Biochemist: The target is a YfiR family protein from a Calditrichota bacterium.

Target sequence: MKFKNMLVTMTMLSLILSLNSPIFAQTKEAPAPIAAALLVKVIGFEKNISAGDITIYVLGSSDVAKELKKVIGQANIKAVESGNSLPSSKPTILFIADEGKLNEAVKYTQDNKILSVTNIPELVEKGATLGFGIGSDNKPKILLNINSSAKEGLDWNPAIMKVAQVIK

Starting minibinder: NKRKELIDEARRDLYQLRQEAEGNPEQREYLPFIPESWFEELEEAEEEDEEVFVILIDMLLFFILFLRQRIEEAQQ

This is the structural model for those sequences.
Amino acid sequence: MKFKNMLVTMTMLSLILSLNSPIFAQTKEAPAPIAAALLVKVIGFEKNISAGDITIYVLGSSDVAKELKKVIGQANIKAVESGNSLPSSKPTILFIADEGKLNEAVKYTQDNKILSVTNIPELVEKGATLGFGIGSDNKPKILLNINSSAKEGLDWNPAIMKVAQVIK
Amino acid sequence: NKRKELIDEARRDLYQLRQEAEGNPEQREYLPFIPESWFEELEEAEEEDEEVFVILIDMLLFFILFLRQRIEEAQQ
Repeated sequence: MKFKNMLVTMTMLSLILSLNSPIFAQTKEAPAPIAAALLVKVIGFEKNISAGDITIYVLGSSDVAKELKKVIGQANIKAVESGNSLPSSKPTILFIADEGKLNEAVKYTQDNKILSVTNIPELVEKGATLGFGIGSDNKPKILLNINSSAKEGLDWNPAIMKVAQVIK
Repeated sequence: NKRKELIDEARRDLYQLRQEAEGNPEQREYLPFIPESWFEELEEAEEEDEEVFVILIDMLLFFILFLRQRIEEAQQ
């Protein structure tokens, strides 16, 4: 029986992970151009939304909206609008760029089966579905909350799981 | 092999993008987000997982093209 060795190993590994674990301060907000480029490529992994015309509403950032407008015509993106409150007409994607509106935005996207997206990585752990961030090595990161995804009624090509950081 | 040629093409495209971004501070700001670790991941995936390789190289080539287009627009 090797339970004593396994316990010591688990304790040492847990201590090491606590010291070296990433904290959200190490995964930074993705700049608007980076988030726009990643969204264009990542949309294609969601089977329902990518099959039709895409409208994007940006909540709380004119910079994100500006960059997303530059990619209209790619990945079936037809329109991009923005504002400081939830949209009056249902988009296919809600881009959440305002931390203070997260809870109402996520309730809205889950009630209406809309893909929630953010460039603020912390919001993905708090209920947004798809996120873009910058790692400590400056490499762009894709984050996916599978519980929020299920509540939004999404259907992902499983290949995305190989390149995204999955959050439960 | 063809996959290694794609990696070499991406490195060459990135080098040209860096040269074209001289005189455009905004575009130079975003070039650090294509770090060497991206190419290291591509080389690892090329040997270990073709599906991951295809995803990563497609994203990288698109990202380089996206930044190049922004540089060209700013120069006109």

Structural biologist: Every structure and binding effect we discuss is computed rather than measured.

Biochemist: The first trial makes four binder swaps: Phe33Tyr, Ser37Asp, Ile57Leu and Phe66Val. What do the old residues touch, and what happens?

Structural biologist: Phe33 lies against the target's Pro31, Ile34, Ile134, Asn138 and Pro140. Ser37 hydrogen-bonds to its Asp137, Phe66 covers its Pro33 and Ala37, and Ile57 makes no consistent contact. The variant is predicted to bind far more weakly. Tyr33 and Val66 reach less of the target, while Asp37 pairs with target Lys139. No single swap can be blamed. The starting design remains the parent, the best so far, on which each trial builds.

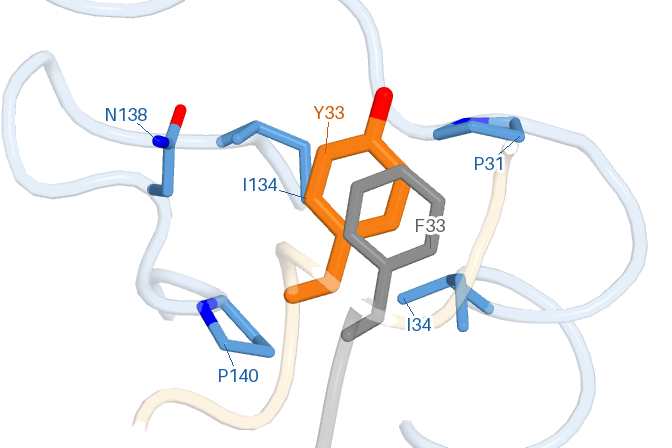
Phe33Tyr, with the old side chain gray, the new one orange, and target Pro31, Ile34, Ile134, Asn138 and Pro140 blue. Only one of the repeated predictions is pictured each time, with dashes for its possible hydrogen bonds; some don't hold up in repeat predictions, and the text doesn't count them.

Biochemist: What about Tyr30Trp, Met59Val, Phe62Val and Phe63Tyr?

Structural biologist: Tyr30 rests on target Pro33 and Ile34. From the binder's fourth helix, Met59 meets target Ile142, and the two phenylalanines cover target Ile34, Ala37, Val40 and Lys41. This set is expected to hurt badly, and no reliable binding pose emerges. Reshaping so much hydrophobic surface at once probably spoils the fit.

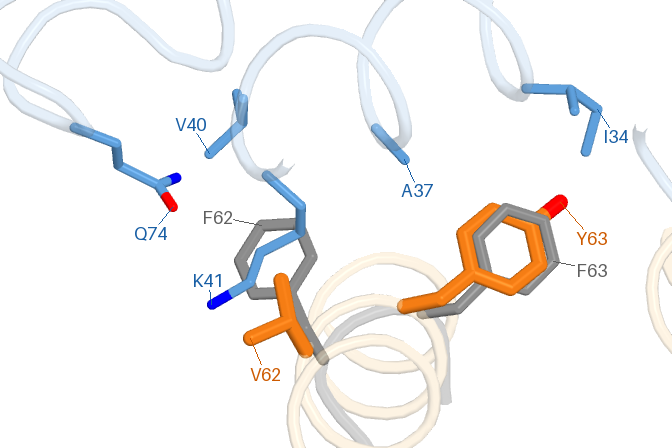
Phe62Val and Phe63Tyr laid onto the parent's pose, near target Ile34, Ala37, Val40 and Lys41.

Biochemist: And Trp38Tyr alone?

Structural biologist: Trp38, in the third helix, leans on target Lys139 and Pro140. The variant is predicted to bind much more weakly. Its placement is uncertain, so I can only infer that this parent depends on the larger ring there.

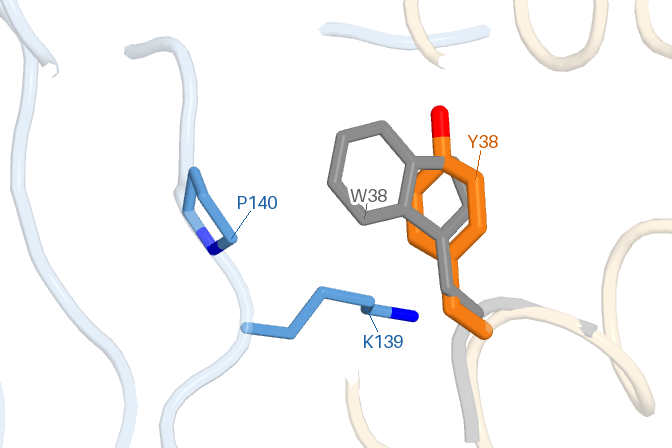
Trp38Tyr laid onto the parent's pose, beside target Lys139 and Pro140.

Biochemist: What does Phe62Asp do?

Structural biologist: It removes the ring lying across target Ala37, Val40 and Lys41, and is expected to hurt greatly. Asp62 only grazes that lysine, and binder Tyr30 loses target Ile34. A nearby positive charge apparently cannot make a short carboxylate substitute for broad nonpolar packing.

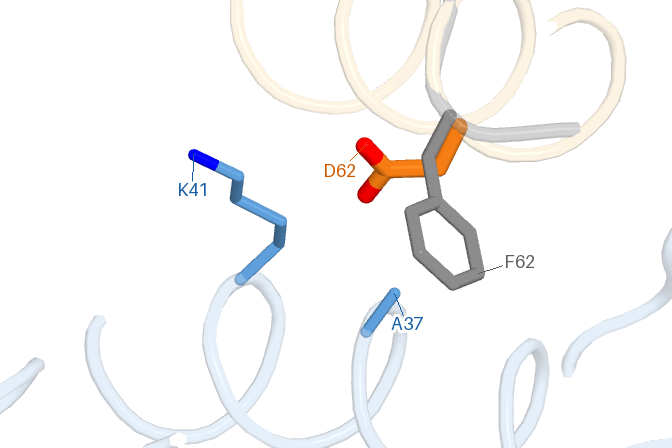
Phe62Asp near target Ala37 and Lys41, with the parent laid onto the new pose.

Biochemist: How about Pro35Val, Ile55Tyr, Asp58Gln and Met59Trp?

Structural biologist: Pro35, in a loop, touches target Asn138 and Lys139. Ile55 sits against target Phe45, Ala159 and Val163, Asp58 forms a salt bridge with target Lys41, and Met59 meets target Ile142. The result is predicted to bind far more weakly, with no dependable pose. The bulky rings may crowd the interface, and glutamine gives up the charge pairing, but these effects cannot be separated.

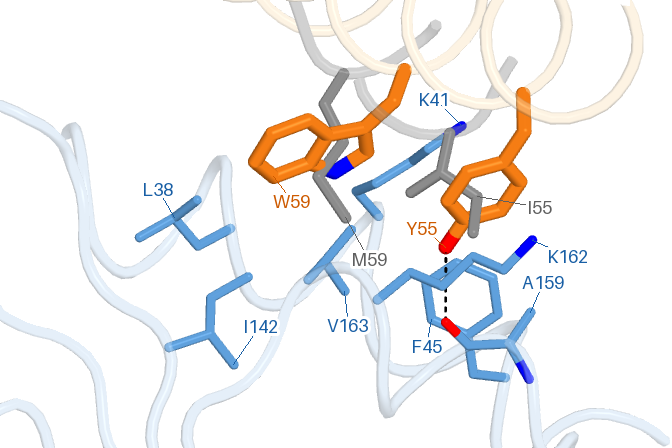
Ile55Tyr and Met59Trp among target residues including Lys41, Phe45, Ile142 and Val163.

Biochemist: What happens with Phe33Tyr by itself?

Structural biologist: Phe33, in the second helix, occupies that patch of target Pro31, Ile34, Ile134, Asn138 and Pro140. The swap is expected to help, and this design becomes the parent. Tyrosine keeps all those partners except Pro140. Its hydroxyl may suit the patch's partly polar edge, though no new hydrogen bond appears to explain the gain.

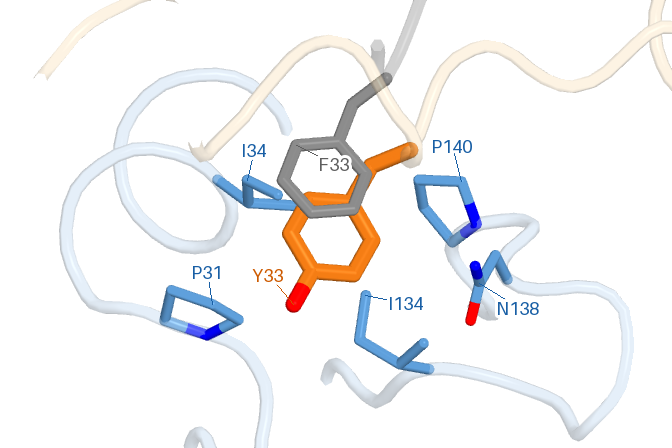
Phe33Tyr beside target Pro31, Ile34, Ile134, Asn138 and Pro140.

Biochemist: With Tyr33 in place, what do Val52Lys and Phe66Val do?

Structural biologist: Both sit in the fourth helix, Val52 against target Lys162 and Phe66 against target Pro33, Ala37 and Val71. This variant is predicted to bind more tightly, so both swaps carry forward. Lys52 still touches Lys162, Val66 just brushes Ala37, and binder Glu51 trades its salt bridge with Lys162 for packing. None of that clearly explains the improvement. Since Tyr33 and Val66 can coexist, the first trial's loss may involve Ile57Leu or Ser37Asp, the latter perhaps repelling target Asp137.

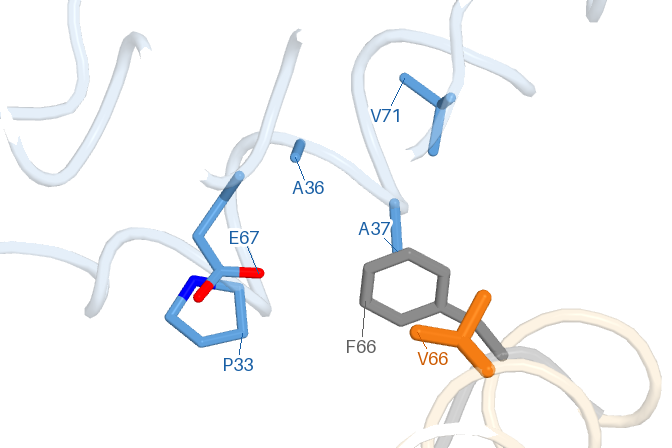
Phe66Val near target Pro33, Ala36, Ala37, Glu67 and Val71.

Biochemist: What about Arg70Asn?

Structural biologist: The binder's Arg70, farther along that helix, rests on target Pro33 and forms a salt bridge with target Glu67, though it lies near the target's like-charged Lys70. The swap is expected to hurt and is not kept. Asn70 hydrogen-bonds to that lysine but loses the other contacts, which seem to matter more here than relieving the repulsion.

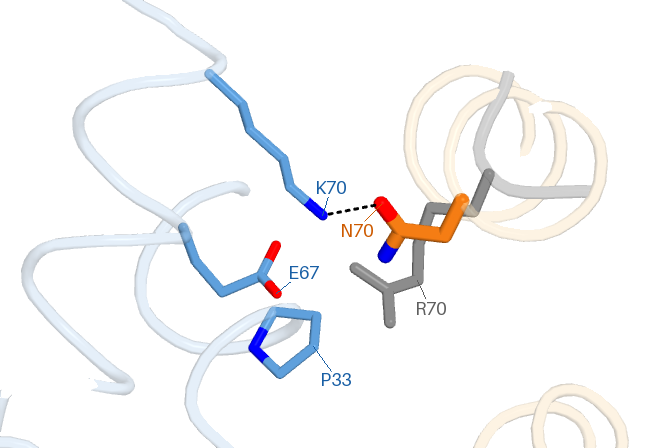
Arg70Asn with target Pro33, Glu67 and Lys70.

Biochemist: And Pro32Ser, Asp49Glu, Lys52Leu and Phe63Leu together?

Structural biologist: Pro32 grazes target Asn138. Asp49 and Lys52 both touch target Lys162, the aspartate forming a salt bridge, while Phe63 contacts target Ile34, Ala37, Leu38 and Pro140. The combination is predicted to bind more tightly and becomes the parent. Ser32 makes a backbone hydrogen bond with Asn138, Glu49 keeps the bridge, Leu52 lies against Lys162, and Leu63 retains only Ile34. The new hydrogen bond could contribute, as could removing a positive charge beside Lys162, but neither is tested alone.

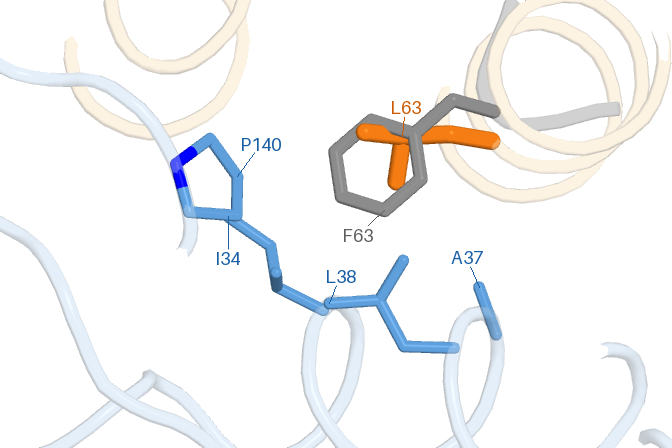
Phe63Leu near target Ile34, Ala37, Leu38 and Pro140.

Biochemist: How does Tyr33Gln fare on this parent?

Structural biologist: Tyr33 contacts target Pro31, Ile34, Ile134 and Asn138. Replacing it is expected to hurt severely, and the binder can no longer be placed with confidence. A flexible polar amide probably cannot fill that largely nonpolar patch as a ring does.

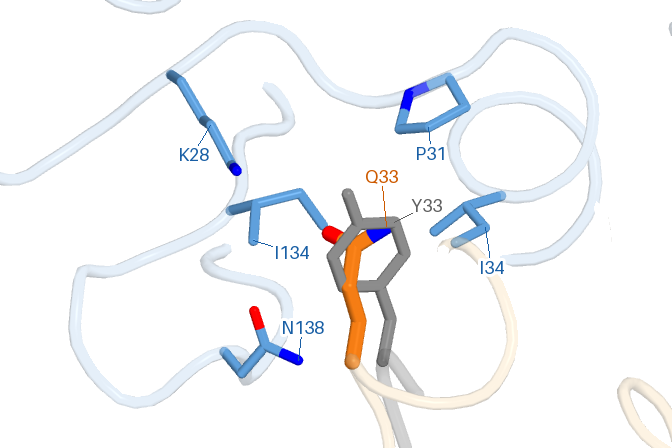
Tyr33Gln laid onto the parent's pose, near target Pro31, Ile34, Ile134 and Asn138.

Biochemist: What does Arg70Asn do in the current background?

Structural biologist: Arg70 still engages target Pro33 and Glu67, close to target Lys70. This time the variant is predicted to bind about as tightly as the parent, which stays. Asn70 now keeps the proline contact and hydrogen-bonds to both charged residues, while binder Val66 also reaches Pro33. Those contacts may make up for the lost salt bridge.

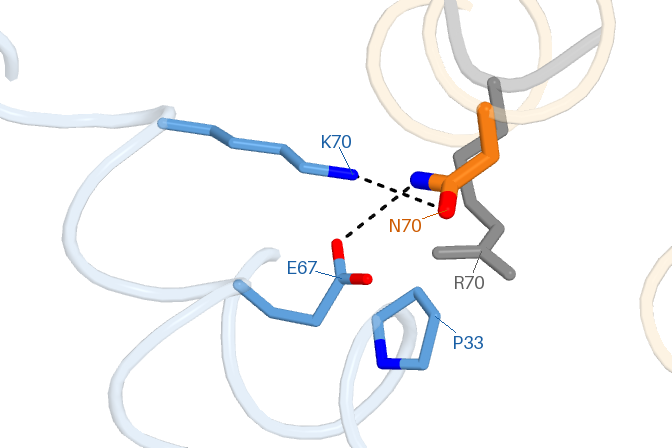
Arg70Asn beside target Pro33, Glu67 and Lys70.

Biochemist: What about Tyr30Phe, Ser32Asn, Asp58Asn and Glu73Arg?

Structural biologist: Tyr30 lies on target Pro31 and Pro33, and Ser32 has its backbone bond with target Asn138. Asp58 and Glu73 pair with target Lys41 and Lys70, respectively. This design is predicted to bind much more weakly and has no trustworthy pose. Removing both acids and putting arginine near a lysine is a plausible cause, though the other swaps may share the blame.

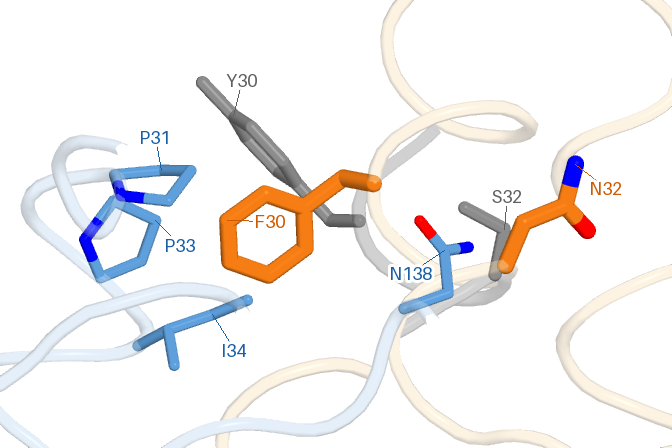
Tyr30Phe and Ser32Asn laid onto the parent's pose, near target Pro31, Pro33, Ile34 and Asn138.

Biochemist: And Tyr33Glu, Ser37Gly, Glu41Ala and Leu52Met?

Structural biologist: Tyr33 fills its usual patch, Ser37 skims target Lys139, Glu41 forms a salt bridge with that lysine, and Leu52 touches target Lys162. Together the swaps are expected to hurt a great deal. Glu33 retains only target Pro31. Gly37 gains a backbone hydrogen bond with target Asn138, Met52 also reaches target Val163, and binder Glu44 takes over the bridge that Ala41 cannot make. I suspect losing the ring outweighs those gains, as Tyr33Gln would suggest.

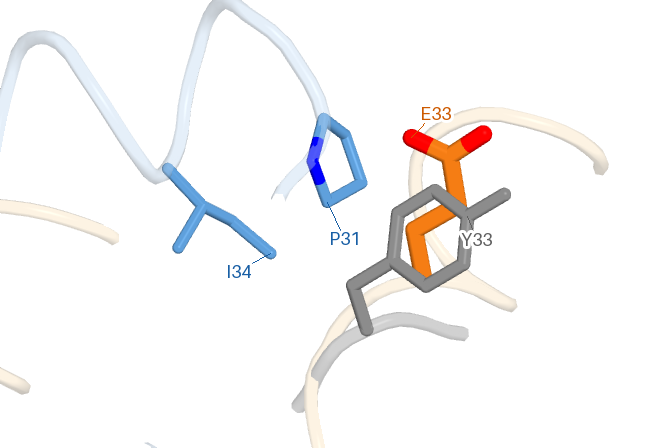
Tyr33Glu near target Pro31 and Ile34, with the parent laid onto the new pose.

Biochemist: How do Tyr33Gly, Leu56His, Asp58Ser and Arg70Tyr fare?

Structural biologist: Tyr33 and Arg70 start with the contacts I described, Leu56 lightly touches target Val163, and Asp58 pairs with target Lys41. The variant is predicted to bind far more weakly, and its pose is unresolved. Losing both the ring at 33 and the salt bridges could account for that, but the individual costs are unknown.

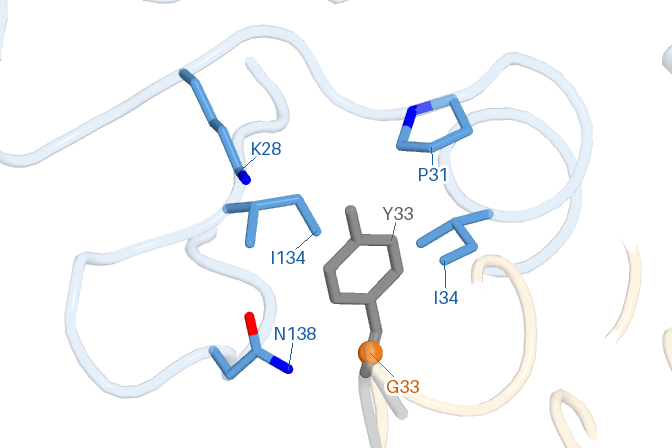
Tyr33Gly laid onto the parent's pose, near target Pro31, Ile34, Ile134 and Asn138.

Biochemist: What about Asp58Pro alone?

Structural biologist: Asp58 both lies against target Lys41 and balances its charge. Proline is expected to hurt substantially. It hardly reaches the lysine, binder Glu49 loses its bridge to target Lys162, and binder Pro35 loses target Asn138. Proline also lacks the backbone NH that a helix uses for hydrogen bonding, so distortion of the fourth helix may compound the lost charge.

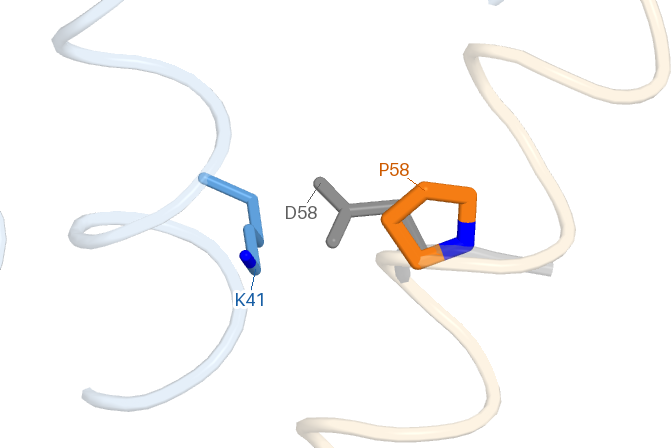
Asp58Pro beside target Lys41, with the parent laid onto the new pose.

Biochemist: And Glu41Asp with Arg70Asn?

Structural biologist: Glu41, in the third helix, pairs with target Lys139, and Arg70 with target Glu67. The swaps are expected to make little difference, so the parent stays. Asp41 preserves its salt bridge, suggesting that a shorter acid suffices. Asn70 hydrogen-bonds to Glu67 and touches target Pro33, which may again compensate.

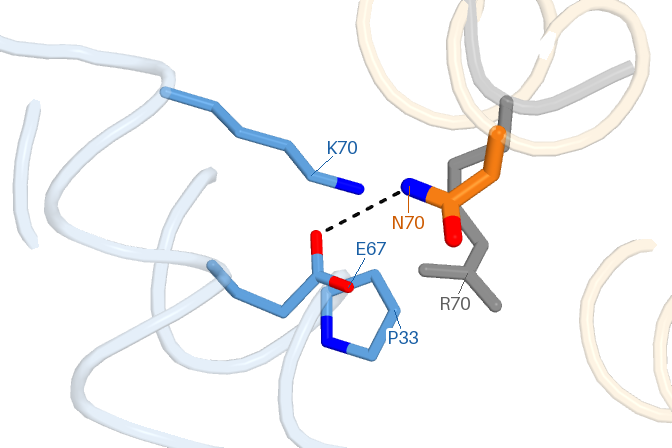
Arg70Asn near target Pro33, Glu67 and Lys70.

Biochemist: What happens with Trp38Tyr and Leu52Lys?

Structural biologist: Trp38 rests on target Lys139 and Pro140, and Leu52 on target Lys162. This variant is predicted to bind about equally well and is not carried forward. Both new residues keep those partners. Binder Glu49 loses its salt bridge, while the fourth helix gains contact with target Ala159 and Val163. Tyr38 is costly in the starting design, so its effect seems to depend on the surrounding sequence.

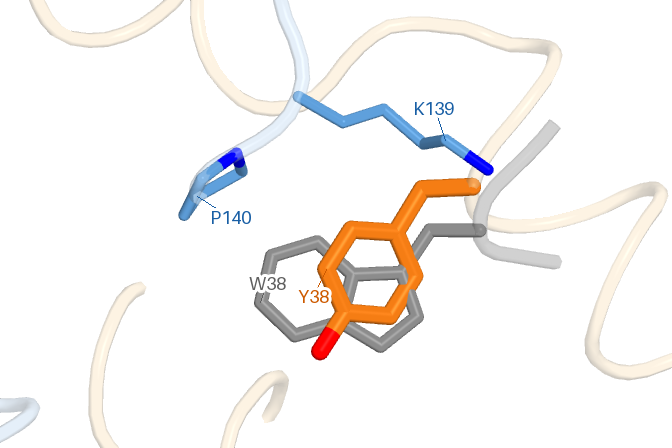
Trp38Tyr beside target Lys139 and Pro140.

Biochemist: How about Trp38Tyr with the binder's Ile34Leu?

Structural biologist: Binder Ile34 is a loop residue with no lasting target contact, and Trp38 has the same partners as before. The pair is expected to leave binding roughly unchanged, and the parent stands. Leu34 likewise makes no consistent contact. Tyr38 keeps only target Lys139, while binder Leu63 and Val66 gain target Ala37 and Pro33, respectively. Small adjustments elsewhere may offset the smaller ring.

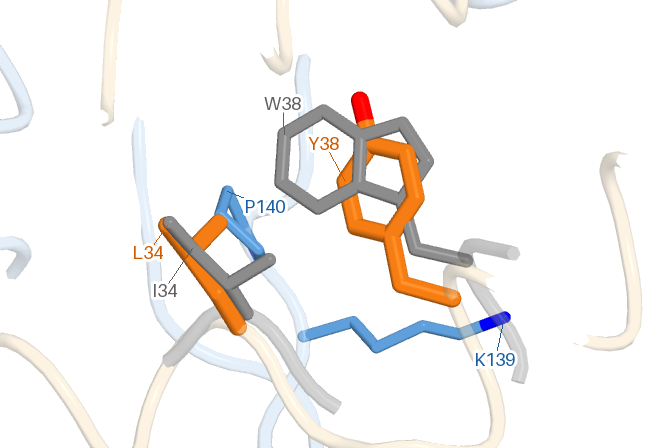
Binder swaps Trp38Tyr and Ile34Leu with target Lys139 and Pro140.

Biochemist: Which design comes out best overall?

Structural biologist: The current parent, which differs from the start by Pro32Ser, Phe33Tyr, Asp49Glu, Val52Leu, Phe63Leu and Phe66Val. It is predicted to bind far more tightly than the start, with a confidently modelled interface.

Its sequence: NKRKELIDEARRDLYQLRQEAEGNPEQREYLSYIPESWFEELEEAEEEEEELFVILIDMLLFLILVLRQRIEEAQQ

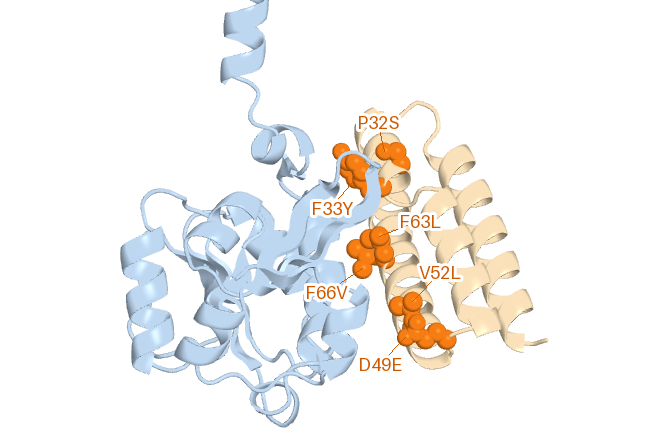
The whole final complex, with the target pale blue, the binder pale orange, and side chains that differ from the start as orange spheres.

Biochemist: So what does this target want from a binder?

Structural biologist: The predictions favor an aromatic ring at binder position 33, preferably tyrosine, against target Pro31, Ile34 and Ile134, and phenylalanine at 62 across target Ala37, Val40 and Lys41. Position 38 holds another ring beside target Lys139, with tryptophan the safer choice because tyrosine is tolerated only in some backgrounds. Binder Tyr30, Ile55 and Met59 extend the packing, though none is tested alone, and smaller hydrophobic residues suffice at 63 and 66.

Around that core, the favored design has a backbone hydrogen bond from Ser32 to target Asn138, and acids at 41, 49, 58 and 73 facing target Lys139, Lys162, Lys41 and Lys70, respectively. At binder position 70, arginine pairs with target Glu67, and asparagine at best matches it. The predictions argue against replacing the rings at 33 or 62 with small or polar nonaromatic residues, and against proline at 58. Less directly, they also disfavor bulky rings at 55 and 59 and stripping away the acids that meet the target's lysines.